Mutating an antibody Fv against an Acidobacteriota UPF0235 protein

Target, UPF0235 protein DMG21_15615: MTDFRIEGKNLTFWVTVKPKSSRERLSTSSSGELCLAVHAPPVEGLANQACVRLLAESLGLPKNSIAIVAGRRSRRKLIRISGNACAGALSKLKALAGEGRSNR

Starting Fv: VH: QVQLVESGGGVVQPGRSLRLSCAASGFTIDDYIMHWVRQAPGKGLEWVALISEEGDFKYYSDSVKGRFTISRDNSKNTLYLQLKSLRPDDTAVYYCVGQLIDRPSNAFDHWGQGTLVTVSS VL: DIQMTQSPSSLSASIGDRVTITCRASRHISTKLNWYQHKPGRAPKLLIYEASKLEAGVPSRFSGSGSGTDFTFTISSLQPEDFATYYCQQGFTILTAFGGGTKVDIK

The two are predicted to dock like this:
């Protein structure tokens, strides 16, 4: 289960990036942590660009509303989504996390 | 031989300012989220502030927001806390803390021994 | 924000006793709970992370369990060096919080 936190118009949460994946997707691991599979190799600038792009695509948000605020040199990254779209982003992330864990 | 050493504590009057420093040795703070945690006399541990490894994300507890400023200088392997508008209830031992970014459950890996700040008239 | 309620606030025990401390989170935090030992004049020391995982170099008499909101810390056979204050800490969100602490004194 992921650690979504809203304060004002800022949503923060941790992700783990899995580089060199054959398919790009947003999912939840068995421990509940949000996981981003990306094509990009495990190179800081490339993996970071892929992380932000995949989140933007998955959530329907502009890239400039999404920042990596910690973990730029790590596979584990702290994400901040800012702006009026935070509540909608949270709702989508919770839905994606539920889908990644298996349905009933 | 990992070590964090805080300095800059002392006795000050209410309304005054102090600057705390924390020097790291035996490791570099570059890959750490750094924190300050404090303990008032007879009380428990209270988280105060954090700063990201590159210094561009900072967060504060409500009790200090607007009065304290966390900063770091990775080239000097040093964390700072600027304490302004000090109150008697800011009296505490202040601990410097390092959290490795990949640490499971965001556990606090390295702690200093603390520096005492006493705010009294 | 997530509040951590720790109990008891203090206890007295004899060497060899089994000591149990509980911690409750105000909302679900998965297994993202850490336990620390703190002795006066010293730095706090991490004992348990991720609710149940023992930090390297920590004696096996220390253990932790739980998930969600309810967590337990146990010392199976109290030793003289175990008289200290123990704290839980939620590591779920970036804004962390500590429990109020449990002081373990000699009976």
């Amino acid at each position: 289960m992921t650690d979504f936190r809203i304060e004002g118009k800022n949503l923060t949460f941790w992700v783990t990036v899995k580089p060199k994946s054959s398919r790009e997707r947003l999912s939840t691991s068995s421990s509940g942590e949000l996981c981003l599979a990306v094509h990009a190799p495990p190179v800081e600038g490339l993996a970071n660009q892929a992380c932000v792009r995949l989140l933007a695509e998955s959530l329907g948000l502009p890239k400039n509303s999404i920042a990596i605020v910690a973990g730029r040199r790590s596979r584990r990254k702290l994400i901040r989504i800012s702006g009026n779209a935070c509540a909608g982003a949270l709702s989508k992330l919770k839905a994606l996390a539920g889908e990644g864990r298996s349905n009933r | 031989q990992v070590q964090l050493v805080e300095s800059g504590g002392g006795v000050v009057q209410p309304g005054r300012s102090l600057r705390l420093s924390c020097a790291a040795s035996g490791f570099t703070i570059d890959d750490y989220i750094m924190h300050w945690v404090r303990q008032a006399p007879g009380k428990g541990l209270e988280w105060v502030a954090l700063i990201s490894e590159e210094g561009d994300f900072k967060y504060y507890s409500d009790s200090v927001k607007g009065r304290f400023t966390i900063s770091r200088d990775n080239s000097k392997n040093t964390l700072y806390l600027q304490l302004k508008s000090l109150r008697p209830d800011d009296t505490a031992v202040y601990y410097c803390v390092g959290q490795l970014i990949d640490r499971p459950s965001n556990a606090f890996d390295h702690w200093g021994q603390g520096t005492l700040v006493t705010v009294s008239s | 924000d997530i509040q951590m309620t720790q109990s008891p606030s203090s206890l007295s025990a004899s060497i060899g006793d089994r000591v149990t401390i509980t911690c409750r989170a105000s909302r679900h935090i998965s297994t993202k709970l850490n336990w620390y030992q703190h002795k006066p004049g010293r730095a706090p020391k991490l004992l348990i992370y991720e609710a149940s995982k023992l930090e390297a170099g920590v004696p096996s008499r220390f253990s932790g369990s739980g998930s969600g909101t309810d967590f337990t810390f146990t010392i199976s056979s109290l030793q003289p060096e175990d008289f200290a204050t123990y704290y839980c800490q939620q590591g779920f969100t970036i804004l962390t919080a500590f429990g109020g602490g449990t002081k373990v004194d000699i009976k």

The site centred on a target strand containing Val69 and Ala70, which ran through Gly71 into a basic loop bearing Arg72 and Arg73, with Arg76 just beyond. Trp14 and Leu78 offered hydrophobic surface. The heavy chain (HC) covered most of this region, while the light chain (LC) mainly met the target's N-terminus. Each chain is numbered sequentially, without an antibody numbering scheme. All structures and binding effects here were computed, not observed in experiments.

1. HC Asp56→Glu lengthened a CDR-H2 side chain that formed a salt bridge with target Arg72. The mutant was predicted to bind worse than the starting design. Glu56 only grazed target Ile68, Val69 and Arg72, and HC Glu54 lost its own bridge to Arg72. The extra methylene probably misplaced the carboxylate, and new contacts from HC Ser52, LC Phe92 and LC Thr93 did not compensate.

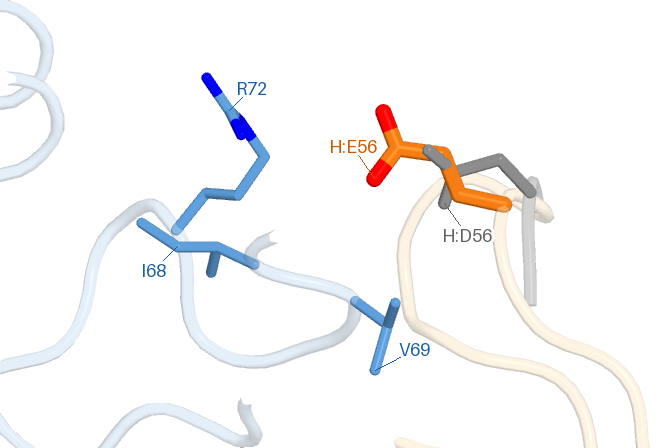
HC Asp56→Glu near target Ile68, Val69 and Arg72, with the old side chain gray, the new one orange and target residues blue. Throughout, dashed lines are the polar contacts of just the one model drawn; the text follows the consensus of the predictions, so the two can differ.

2. HC Glu53→Leu was paired with LC His28→Trp. Glu53, in CDR-H2, lay against target Ala70 and hydrogen-bonded to the Gly71 backbone, while His28, in CDR-L1, touched target Met1. Predicted binding was far worse, with no reliable docked structure. Leucine's side chain cannot hydrogen-bond, which may have mattered, but the bulky tryptophan could also have been responsible.

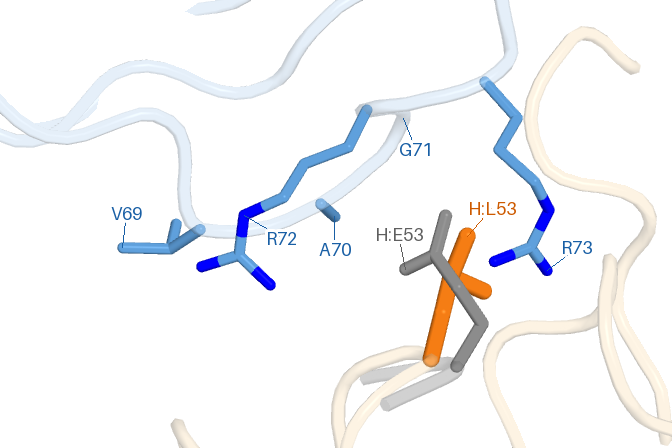
HC Glu53→Leu, overlaid on the earlier pose beside target Val69 through Arg73.

3. HC Asp31→Phe and HC Ile33→Tyr changed two CDR-H1 residues, the first salt-bridged to target Arg73 and the second nestled against target Trp14 and Ala70. This pair was predicted to bind far worse, and its placement on the target was uncertain. Crowding by the rings was plausible, although their effects could not be separated.

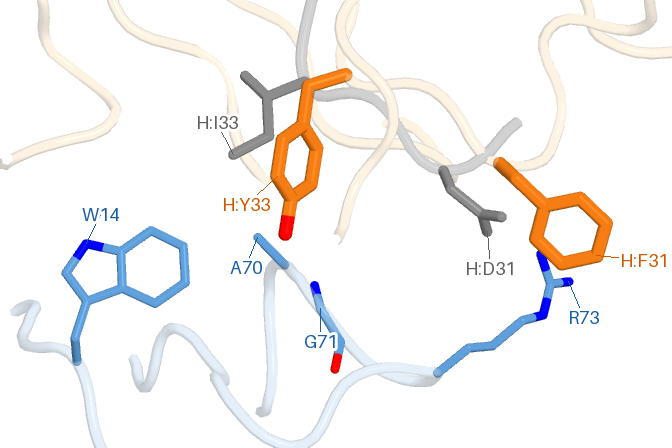
HC Asp31→Phe and Ile33→Tyr with target Trp14, Ala70, Gly71 and Arg73.

4. HC Ile33→Arg came with HC Ser52→Trp. Ile33 rested on target Trp14 and Ala70, and Ser52, in CDR-H2, just brushed target Val69 and Ala70. The mutant was expected to bind far worse and gave no trustworthy complex. A charge on the hydrophobic patch, an indole in a serine-sized space, or both might have disrupted the fit.

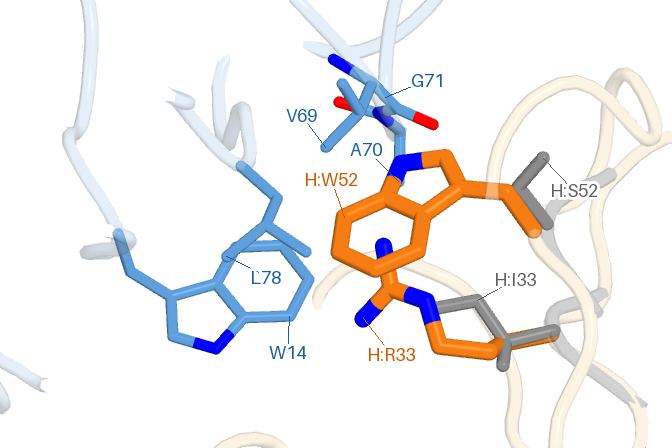
HC Ile33→Arg and Ser52→Trp, overlaid on the earlier pose near target Trp14, Val69, Ala70 and Leu78.

5. HC Phe57→Asp replaced a CDR-H2 ring that sat against target Val69 and Leu78. This alone was predicted to make binding far worse, leaving no dependable binding mode. A short, charged side chain presumably could not cover that nonpolar surface, however basic the surroundings were.

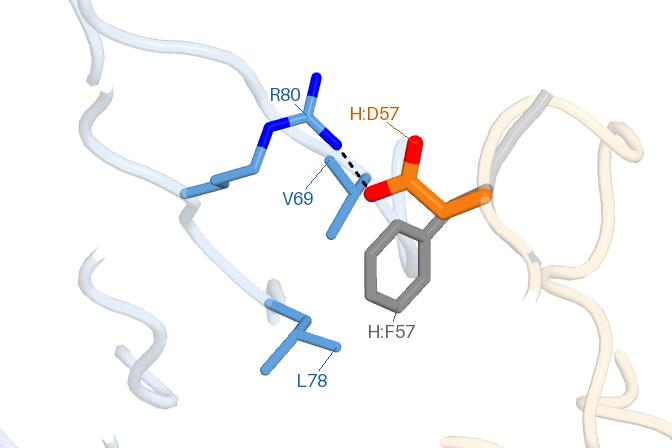
HC Phe57→Asp with target Val69, Leu78 and Arg80.

6. HC Glu53→Asp shortened the acid that contacted target Ala70 and the Gly71 backbone. It was predicted to bind better and became the best design so far. Asp53 kept both interactions, while HC Ile101 lost its contact with Ala70, so the contacts did not explain the gain. Perhaps the shorter side chain made the same hydrogen bond with less strain.

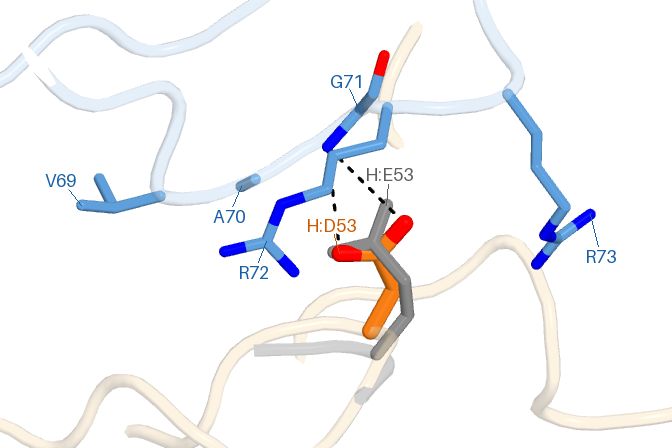
HC Glu53→Asp alongside target Val69 through Arg73.

7. On the Asp53 design, HC Asp53→Trp was combined with HC Arg103→Tyr. Asp53 met target Ala70 and Gly71, whereas Arg103, in CDR-H3, barely reached target Arg76. The mutant was predicted to bind far worse and could not be docked with confidence. Tryptophan seemed ill-suited to a close polar contact with backbone, but Tyr103 may have contributed.

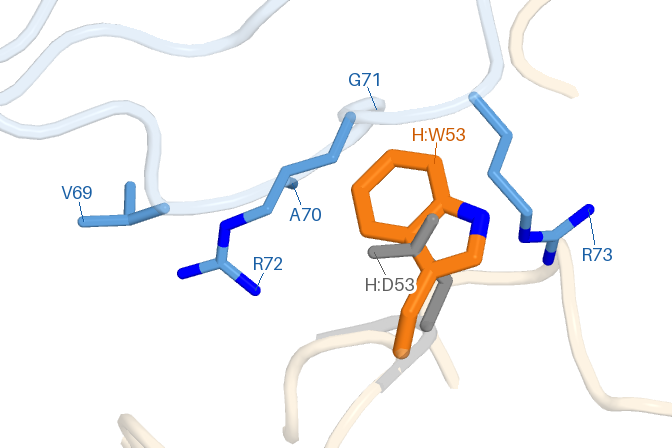
HC Asp53→Trp, overlaid on the earlier pose next to target Val69 through Arg73.

8. HC Asp30→Ser removed a charge from a CDR-H1 residue whose backbone hydrogen-bonded to target Arg73. Predicted binding was about the same, and Asp30 was retained. Ser30 made the same bond, which likely explained the tolerance, since a main-chain interaction need not depend on the side chain.

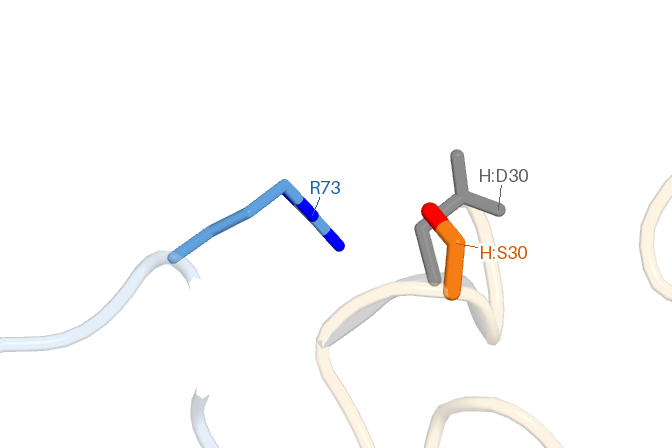
HC Asp30→Ser beside target Arg73.

9. HC Glu54→Arg reversed a CDR-H2 charge. Glu54 leaned on target Arg72 and formed salt bridges with it and Arg73, but also lay near target Glu44. The mutant was predicted to bind about as well as the best design so far and was not kept. Arg54 still lay against Arg72, now with like charges together, and HC Asp30 lost its bond to Arg73. Relief from Glu44 may have offset the lost bridges, or they may have been worth little.

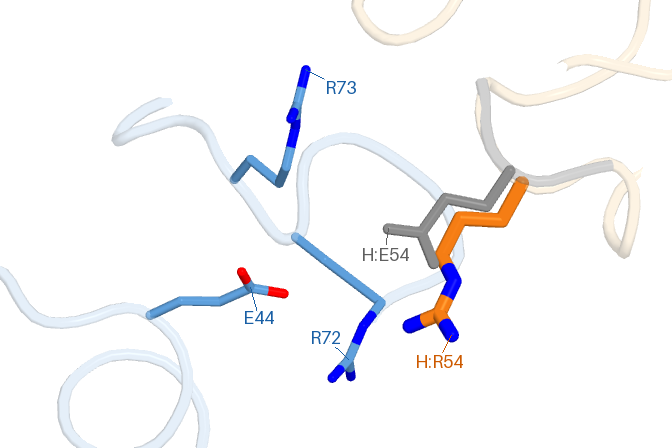
HC Glu54→Arg among target Glu44, Arg72 and Arg73.

10. HC Asp53→His was tested with LC Leu95→Glu. Asp53 contacted target Ala70 and Gly71, and Leu95, in CDR-L3, lay against target Arg5. Together they were predicted to bind far worse, with no convincing pose. Histidine may have been too bulky beside the target backbone, though the new LC charge was another possible cause.

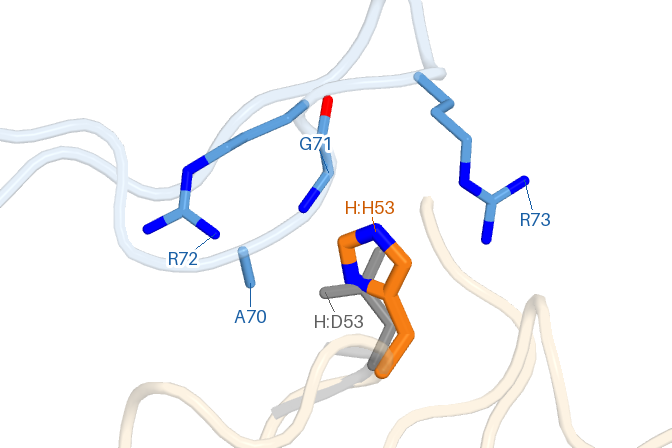
HC Asp53→His, overlaid on the earlier pose by target Ala70 through Arg73.

11. HC Ile101→Trp enlarged a CDR-H3 residue that fitted against target Trp14 and Gly71 and hydrogen-bonded through its backbone to Arg76. The prediction was for far worse binding, and no reliable complex emerged. The indole probably overfilled the space, which could also have displaced that backbone bond.

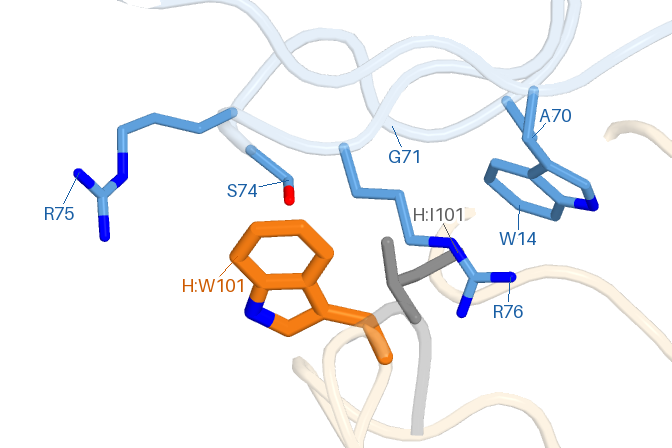
HC Ile101→Trp with target Trp14, Ala70, Gly71 and Arg76.

12. HC Ser52→Arg replaced the small residue that skimmed target Val69 and Ala70. The mutant was predicted to bind far worse, and its position on the target was unresolved. As with the earlier Trp52 pair, lack of room was a likely explanation. A residue with few contacts can still matter by being small.

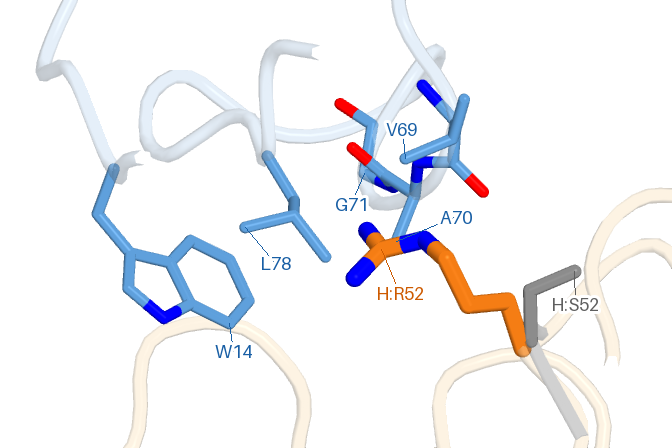
HC Ser52→Arg, overlaid on the earlier pose near target Trp14, Val69, Ala70 and Leu78.

13. HC Asp31→Glu lengthened the salt-bridge partner of target Arg73. Predicted binding was essentially unchanged, and Asp31 stayed. Glu31 held no persistent target contact, suggesting that this bridge was dispensable and, in hindsight, that its loss alone did not account for mutant 3.

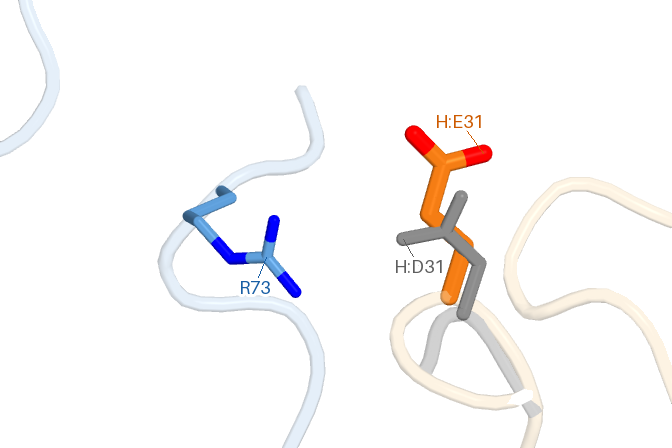
HC Asp31→Glu next to target Arg73.

14. HC Phe57→Ile accompanied HC Tyr59→Lys, both in CDR-H2. Phe57 covered target Val69 and Leu78, while Tyr59 touched target Glu7 and Thr12 only lightly in the best design so far. The pair was predicted to bind about equally well and was not carried forward. Ile57 kept only Val69, and Lys59 formed a salt bridge with Glu7. Elsewhere, HC Asp30 traded its backbone bond to target Arg73 for a salt bridge, HC Asp56 reached Val69, and HC Asp102 bonded to the target Arg76 backbone. These gains may have balanced the reduced packing.

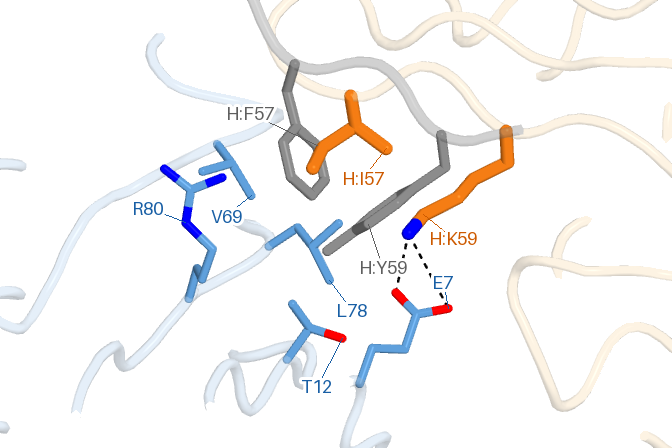
HC Phe57→Ile and Tyr59→Lys with target Glu7, Thr12, Val69 and Leu78.

15. HC Phe57→Tyr was joined by HC Pro104→Arg. Phe57 lay on target Val69 and Leu78, and Pro104, in CDR-H3, had no lasting target contact. This mutant was predicted to bind better, and both mutations were kept. Tyr57 retained Val69 and exchanged Leu78 for target Arg80. Arg104 rested against target Glu33 and Arg76, forming a salt bridge with Glu33, while the HC Arg103 backbone gained a hydrogen bond to Arg76. Either the more polar ring or the added CDR-H3 contacts could have helped, as neither mutation was tested alone.

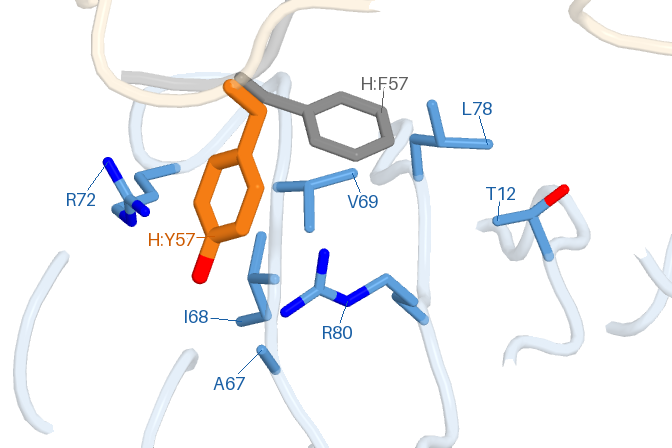
HC Phe57→Tyr with target Val69, Leu78 and Arg80.

The best design overall carried HC Glu53→Asp, Phe57→Tyr and Pro104→Arg. It was predicted to bind far better than the start, with moderate confidence in the modelled interface.

Final Fv: VH: QVQLVESGGGVVQPGRSLRLSCAASGFTIDDYIMHWVRQAPGKGLEWVALISDEGDYKYYSDSVKGRFTISRDNSKNTLYLQLKSLRPDDTAVYYCVGQLIDRRSNAFDHWGQGTLVTVSS VL: DIQMTQSPSSLSASIGDRVTITCRASRHISTKLNWYQHKPGRAPKLLIYEASKLEAGVPSRFSGSGSGTDFTFTISSLQPEDFATYYCQQGFTILTAFGGGTKVDIK

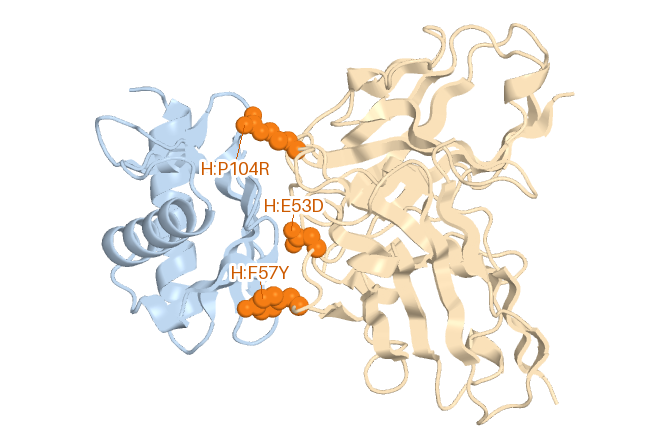
The final complex, with the target pale blue, the Fv pale orange and the mutated side chains as orange spheres.

The predictions favored a close fit around target Trp14 and Val69 through Gly71. That meant a small residue at HC 52, a short acid at HC 53, a hydrophobic or aromatic side chain at HC 57, and isoleucine at HC 101 and probably HC 33. At the edges, they favored Asp over Glu at HC 56 for target Arg72 and, jointly with Tyr57, Arg at HC 104 for target Glu33. HC 30, 31 and 54 tolerated the single mutations tried, so not every charge facing the basic loop appeared necessary. The main things to avoid were added bulk at the centre and charge against the hydrophobic patch.